# Reading the interface of a minibinder against Major exported protein

The target was Major exported protein from Pseudomonadota, of which this sequence may represent a single domain: MSSDYFAKITKADGESKKEGHVNEIEVLSWSWGVSNASSAGVGGGAGKGKATPSELTFMHNYDKASPVLASFCAKGTHIDEVKLTARKSGDGQEDYLIITMNGAFITSTQFSGGGGGDMVESVSCAFKKIKIEYKLQDDKGKLSAGPEMTWDLEANKVT

The binding site spanned a set of strands rich in aromatic and aliphatic side chains, together with more polar loops. A 66-residue minibinder met this surface with two helices and nearby loop residues.

The starting binder was: QDPLQELAQLALRNLAGLRPAAPHLDPEDARKIREFFEGMLRDVRREMVREARKSGEDPAEVLAGQ

Co-folded model of the target and the binder:
């Protein structure tokens, strides 16, 4: 059993035709988490790690969102919301993980072409606030509302 | 990736990132983040046991194999 991933980015539509996620970006892979690796470019003398949330990084096939995201990156455009969702593959499946980022900016886009395969783009986003929520299945496969957490980086507050 | 494995890995990764080497976080905020991901991992393990019983697998072996 596999998962579908989607990214919904304000004013940057993708090409998904999947029910519940039409016009979202179909995401191939993504990463986010708290790590000390984010300090590698900062702590040249001290060697100290800084445990902060990473930026969101995701990969997708080049689509109509790609030139828009590149423009956002070049201009430093404020993005109201980036929402990453995961669901079981298949129509009618509900999202089991929802990650919502607000006050976002595209910090990099990189894309690879050539060689006879799909053109793939890697996108990184910074944000001012992140919310994580998940749902679990009951015996009938129905998801129910689960816990959530919000980390506001500007207010330096977790709720 | 399987949804339960996805959530388990997310929780484990973030709990590892919140080890005692995070001194710049307010301790109360670090506690809330830790409790959230510990709760996620507990919820996932409970679901893995429930799924194992439905399929006739030994829950202890399923948990040991994750």
């Amino acid at each position: 059993m596999s998962s579908d991933y989607f990214a919904k980015i304000t004013k940057a539509d993708g090409e998904s035709k999947k029910e519940g996620h039409v016009n979202e970006i179909e995401v191939l892979s993504w990463s986010w988490g708290v790590s000390n690796a984010s300090s590698a470019g900062v702590g040249g003398g001290a060697g100290k790690g800084k445990a902060t949330p990473s930026e969101l990084t995701f990969m997708h096939n080049y689509d109509k969102a790609s030139p828009v995201l590149a423009s956002f990156c070049a201009k430093g455009t404020h993005i109201d919301e980036v929402k990453l969702t995961a669901r079981k593959s298949g129509d009618g499946q509900e999202d089991y993980l929802i990650i919502t980022m607000n006050g976002a900016f595209i910090t990099s886009t990189q894309f690879s072409g050539g060689g006879g395969g799909d053109m793939v783009e890697s996108v990184s986003c910074a944000f001012k606030k992140i919310k994580i929520e998940y749902k679990l299945q009951d015996d009938k496969g129905k998801l129910s509302a689960g816990p959530e957490m919000t980390w506001d980086l500007e207010a330096n507050k977790v709720t | 990736q399987d949804p339960l494995q996805e959530l388990a890995q997310l929780a484990l990764r973030n709990l590892a990132g919140l080890r005692p080497a995070a001194p710049h976080l307010d301790p109360e905020d670090a506690r809330k983040i830790r409790e959230f991901f510990e709760g996620m991992l507990r919820d996932v393990r409970r679901e893995m046991v429930r799924e194992a019983r439905k399929s006739g697998e030994d829950p202890a072996e399923v948990l040991a194999g994750q």

All structures and binding effects described here were predicted by a model, and none was measured experimentally. Each design was built from the current lead, the best binder up to that point, and its replacements were kept only if predicted binding improved.

## The two helices and the target's strands

Design 1 made the replacement Met40→Phe in the binder's second helix. The methionine had rested against target Tyr134, and its backbone had hydrogen-bonded to that residue. In the model, the replacement appeared to impair binding severely. Phe40 still touched the tyrosine, but the hydrogen bond was gone, and the binder's N-terminal region lost contacts with target Ser3, Tyr5 and Lys88. A rigid ring probably could not settle where the flexible methionine had, shifting the binder. The starting sequence remained the lead.

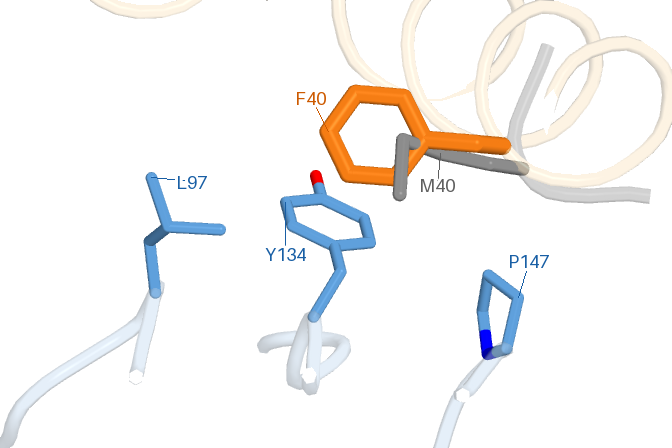
Met40→Phe, with the old side chain in gray, the new one in orange, and target Leu97, Tyr134 and Pro147 in blue. Here and below, any dashes link polar atoms that lie close in one sampled model; the description keeps to bonds found in a majority of the models.

In design 2 the binder was changed by Pro20→Glu, at a first-helix position with no stable target contact. What followed was an enhancement of predicted binding. Glu20 only grazed target Asn36, while binder Leu25 gained contact with target Ala51. Proline lacks the amide hydrogen that helical hydrogen bonds require, so the likely benefit was a better-formed helix. This design became the current lead.

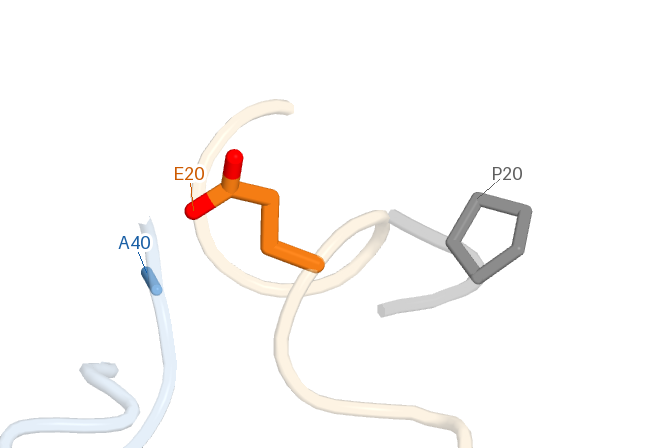
Pro20→Glu near target Ala40, with the old binder superimposed on the new pose.

Design 3 tried Phe36→Glu in the second helix, where the ring had nestled among target Ile132, Tyr134, Pro147, Glu148 and Met149. Binding dropped sharply, according to the model. The variant could not be placed reliably, so its contacts were unknown. Burying a carboxylate in this largely nonpolar patch was presumably too costly.

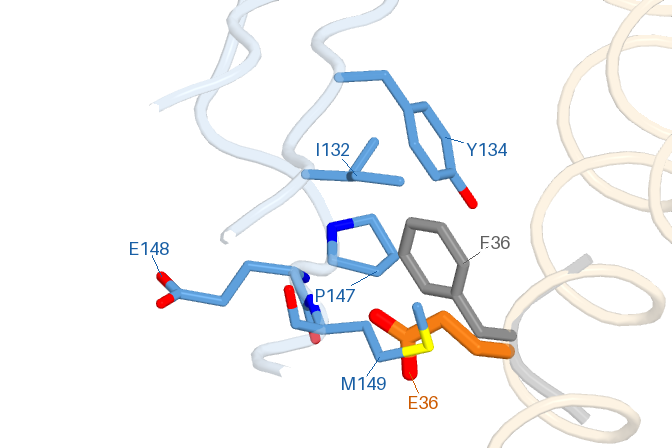
Phe36→Glu, overlaid on the earlier design's pose, with target Ile132, Tyr134, Pro147, Glu148 and Met149.

Design 4 introduced Lys32→Arg in the same helix. The lysine had leaned on target Val158 and hydrogen-bonded to its backbone. Relative to the current lead, this made an equivalent binder in the prediction. Arginine preserved both interactions, although its positive charge lay near target Lys157, and it seemed to offer nothing beyond lysine.

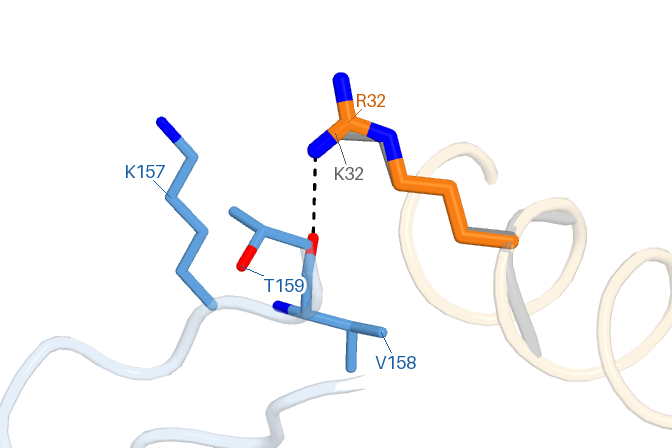
Lys32→Arg beside target Lys157, Val158 and Thr159.

Design 5, the Phe36→Val variant, replaced the ring that spanned target Ile132, Tyr134 and Pro147 through Met149. Its computed binding was weaker than the current lead's. Valine retained the contacts with target Pro147 through Met149 but no longer reached Ile132 or Tyr134. Hydrophobic character alone was apparently insufficient without the size to bridge the patch.

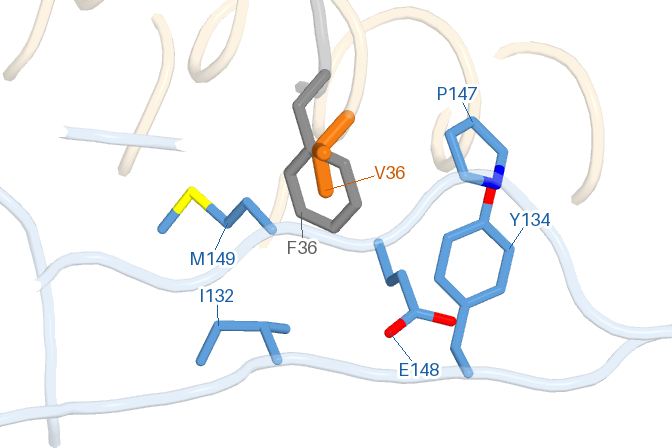
Phe36→Val among target Ile132, Tyr134, Pro147, Glu148 and Met149.

## The rim and the helical faces

Design 6 carried Glu47→Ala, further along the second helix, where the glutamate had brushed target Gln137. The replacement appeared to have no effect on predicted binding. Alanine made no lasting contact, which suggested that the original touch contributed little.

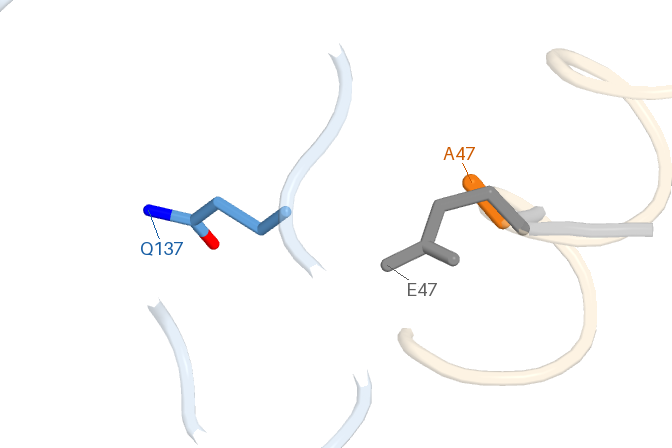
Glu47→Ala near target Gln137.

In design 7 the binder was changed by Gln1→Ala + Glu47→Ile. In the current lead, the terminal glutamine had no persistent partner, and the glutamate just reached target Gln137. No net effect on modelled binding followed. The Ala1 backbone hydrogen-bonded to target Ser3, Ile47 met target Leu136, and binder Arg50 gained contact with target Asp139. These peripheral additions may have been too exposed to matter.

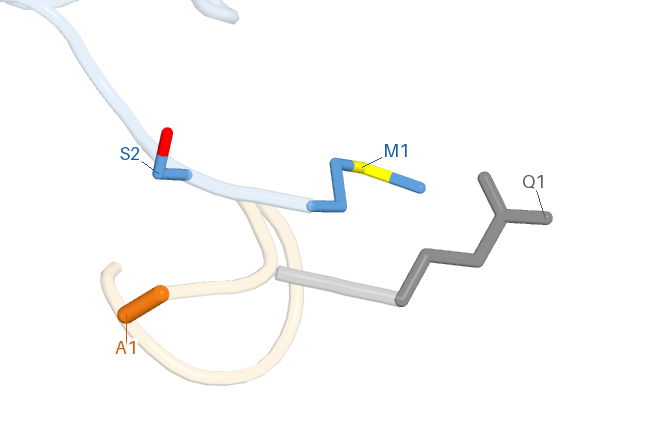
Gln1→Ala near target Met1 and Ser2, with the old binder superimposed on the new pose.

Design 8 tried Ala21→Gln + Phe36→Tyr. The first-helix alanine had skimmed target Val34, Ser35, Asn36 and Ala51, while the phenylalanine had filled the patch around target Ile132 and Pro147. Binding held steady, according to the model. Gln21 sat more firmly against target Val34, Ser35 and Ala51. Tyr36 kept the ring's contacts and added hydrogen bonds to the backbones of target Ile132 and Pro147. Those bonds may only have repaid the cost of removing water from the hydroxyl, though the two replacements were not assessed separately.

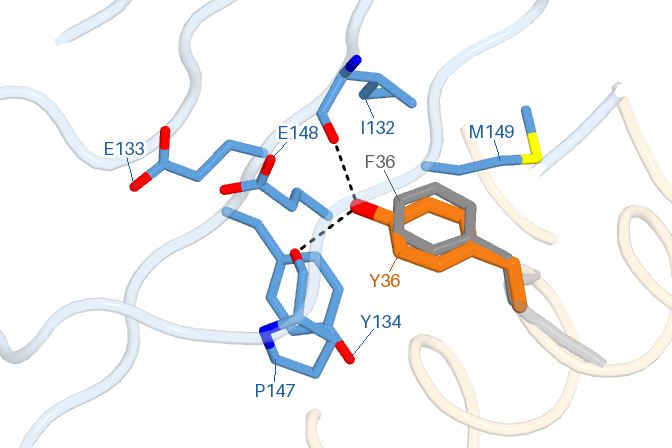
Phe36→Tyr with target Ile132 through Tyr134 and Pro147 through Met149.

Design 9 reversed a charge with Glu20→Lys, where the glutamate had lightly touched target Asn36. The result was predicted to be as good a binder as the current lead. Lysine made the same marginal contact, supporting the idea that the earlier gain came from removing proline and owed little to negative charge.

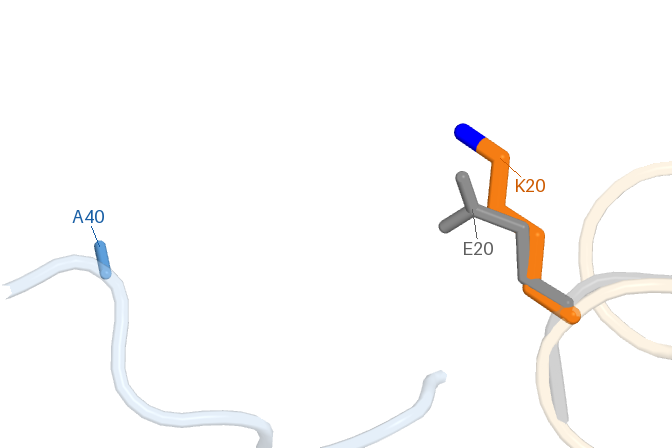
Glu20→Lys near target Ala40.

Design 10, the Lys32→Glu variant, altered the residue that lay against target Val158 and bonded to its backbone. Its predicted binding was on par with the current lead's. Glutamate kept the packing without the hydrogen bond, so neither that bond nor the positive charge seemed essential.

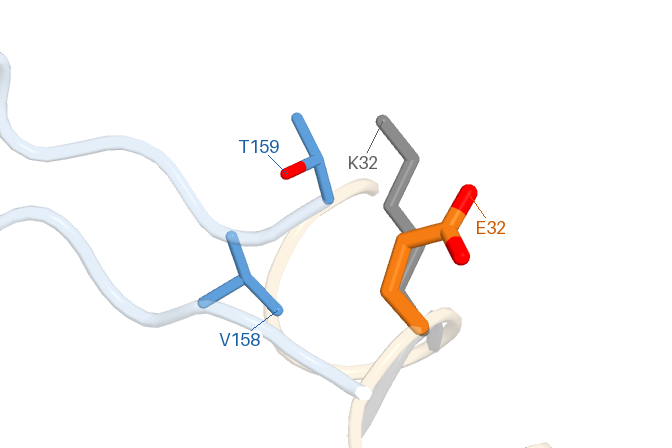
Lys32→Glu beside target Val158 and Thr159.

Design 11 combined Ala21→His + Ile33→Trp. The alanine had made glancing contact with target Val34 through Asn36 and Ala51, and the second-helix isoleucine had fitted against target Met149, Trp151 and Val158. The pair appeared to impair modelled binding greatly. His21 touched target Ser35 and Ala37, and Trp33 additionally reached target Trp32 and Ile132. However, binder Leu25, Asp29 and Phe37 lost their respective contacts with target Trp151, Lys157 and Trp32. The bulky indole may have pushed its neighbours away, although the histidine could have shared responsibility.

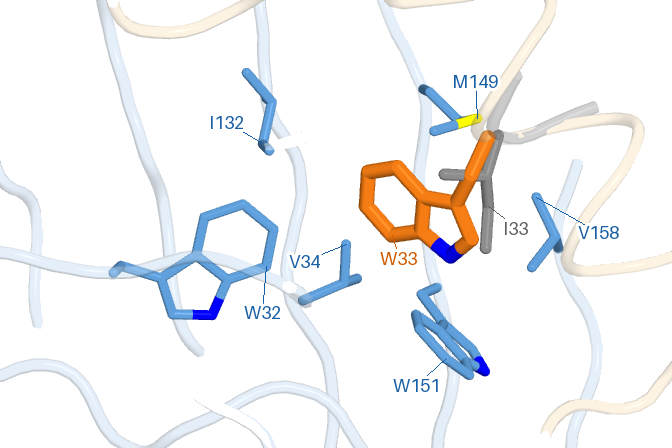
Ile33→Trp among target Trp32, Val34, Ile132, Met149, Trp151 and Val158.

## The N-terminal region, the connecting loop and the flanking helices

In design 12 the binder was changed by Leu7→Asn, at a first-helix position that had pressed against target Tyr96, Leu97 and Tyr134. A large impairment of predicted binding followed. Asparagine still touched both tyrosines, but neither it nor binder Leu10 reached target Leu97, and binder Glu6 lost its hydrogen bond to target Tyr96. A polar amide was probably a poor match for this hydrophobic surface.

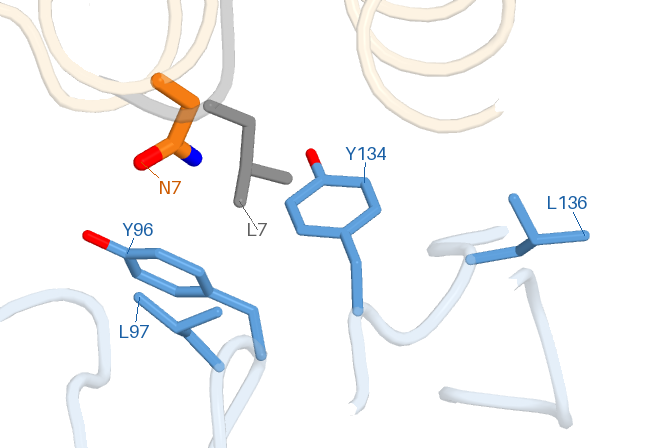
Leu7→Asn with target Tyr96, Leu97, Tyr134 and Leu136.

Design 13 tried His24→Gln in the loop between the helices. The histidine had hydrogen-bonded to target Asn36 and to the backbone of target Gly49, against which it also rested. Binding stayed level in the model. Glutamine exchanged these interactions for contact with target Ala51, suggesting that the loop had more than one acceptable arrangement.

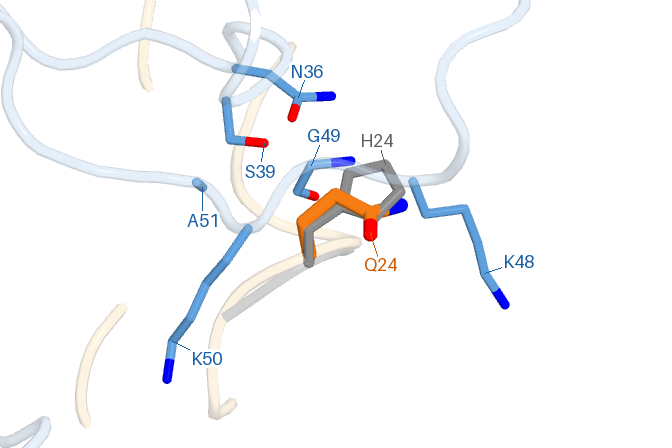
His24→Gln near target Asn36, Ser39 and Lys48 through Ala51.

Design 14 paired Asp2→Phe + Lys32→Met. The aspartate had grazed target Ser2, and the lysine had touched and hydrogen-bonded to target Val158. Relative to the current lead, the pair made a poorer binder in the prediction. Phe2 lay against target Ser2 and Ser3, while Met32 met target Val158 and Thr159 without the hydrogen bond. Glu32 had lost that bond harmlessly, so the contacts did not explain the decline, and neither replacement could be singled out.

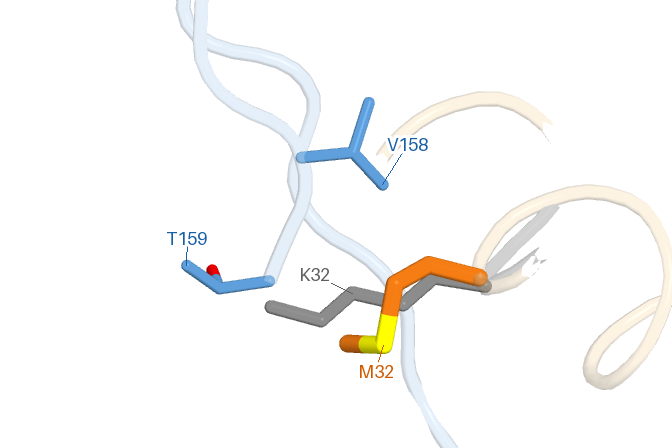
Lys32→Met beside target Val158 and Thr159.

Design 15, the Glu20→Leu variant, placed a nonpolar side chain where glutamate had brushed target Asn36. Its computed binding was comparable to the current lead's. Leucine touched that residue just as lightly, and binder Glu6 lost its hydrogen bond to target Tyr96 without evident cost. Acidic, basic and nonpolar residues had now performed alike here, again pointing to a backbone effect.

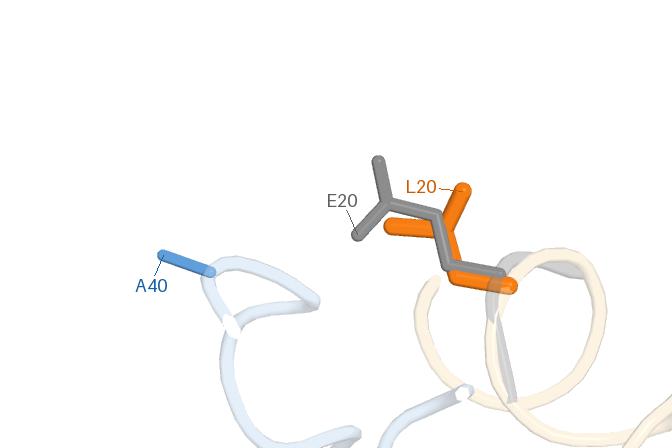
Glu20→Leu near target Ala40.

Design 16 carried His24→Trp + Phe36→Ile. The histidine had bonded to target Asn36 and Gly49, and the phenylalanine had bridged target Ile132, Tyr134 and Pro147 through Met149. The combination appeared to impair predicted binding severely. No dependable bound arrangement emerged. Loss of the ring at position 36 was a plausible cause, given the valine and glutamate results, but a bulky tryptophan in the loop may also have contributed.

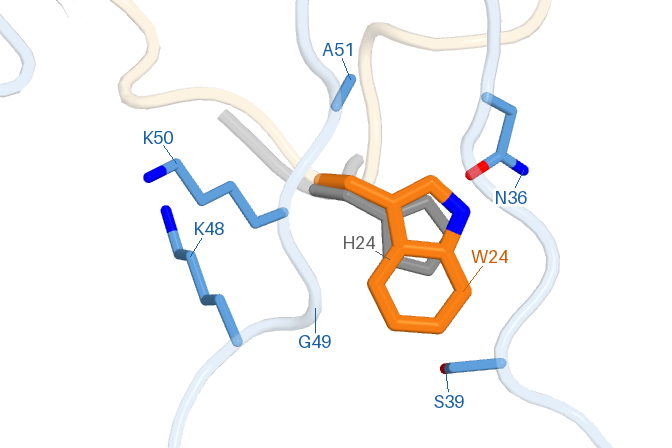
His24→Trp near target Asn36, Ser39 and Lys48 through Ala51.

In design 17 the binder was changed by Asp2→Asn + His24→Asn, replacing a faint contact with target Ser2 and the histidine's bonds to target Asn36 and Gly49. There was no net effect on modelled binding. Asn2 skimmed target Met1, while Asn24 kept the bond to target Asn36 and rested on target Gly49 and Lys50. A small amide seemed an adequate substitute beside these target loops.

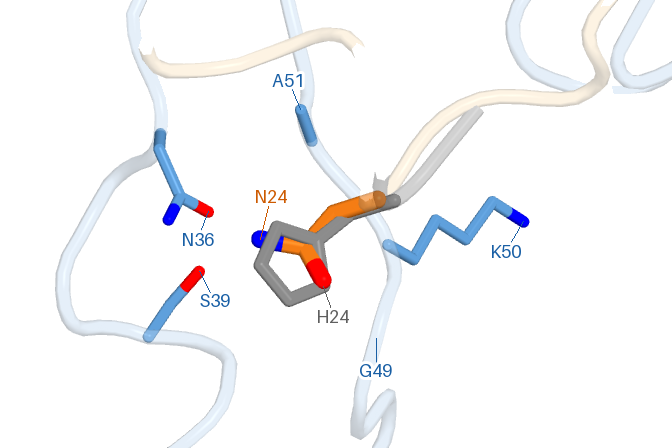
His24→Asn near target Asn36, Ser39 and Gly49 through Ala51.

Design 18 tried Leu10→Phe + Asp29→Asn. The first-helix leucine had touched target Leu97, while the second-helix aspartate had lain against target Lys157 and Val158, bonding to the latter's backbone. Binding rose, according to the model. Phe10 kept target Leu97 and extended to target Trp30, Trp32 and Ile132. Asn29 retained the aspartate's contacts and added hydrogen bonds to the side chain and backbone of target Asn156, and binder Val44 gained contact with target Leu136. The ring plausibly covered unused hydrophobic surface, while the amide could donate hydrogen bonds that a carboxylate could not. Either or both may have produced the gain, and both were carried forward.

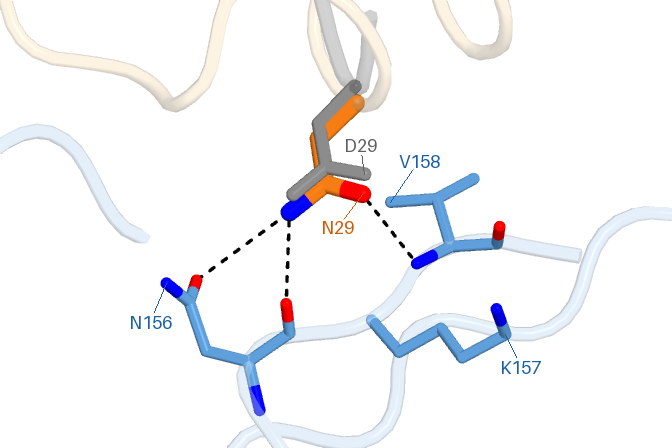
Asp29→Asn with target Asn156, Lys157 and Val158.

## The interface as a whole

The best binder overall was design 18, carrying Leu10→Phe + Pro20→Glu + Asp29→Asn. It was predicted to bind far better than the starting design, and its interface was modelled with confidence.

Its sequence was: QDPLQELAQFALRNLAGLREAAPHLDPENARKIREFFEGMLRDVRREMVREARKSGEDPAEVLAGQ

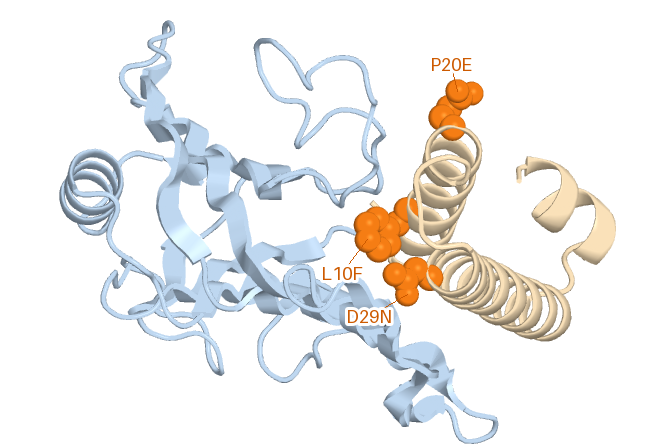
The whole final complex, with the target in pale blue, the binder in pale orange, and the side chains that differ from the start as orange spheres.

The predictions favored a well-fitted hydrophobic face against the target's strands, built from binder Leu7, Phe10, Ile33, Phe36 and Met40. Position 36 did best with an aromatic ring reaching from target Ile132 and Tyr134 to Pro147 through Met149, and tyrosine was tolerated in the one pairing examined. Phe10 beside the target's tryptophans and Asn29 bonding to target Asn156 were favored as a pair.

Around that core, the predictions allowed more freedom. Binder position 20 accepted glutamate, lysine or leucine, position 24 accepted histidine or an amide, position 32 accepted either charge, and position 47 seemed to matter little. They disfavored proline at 20, a polar amide at 7, a rigid ring at 40, and a small or charged residue at 36. The pairings that placed tryptophan at 24 or 33, or phenylalanine at 2 with methionine at 32, were also ones to avoid.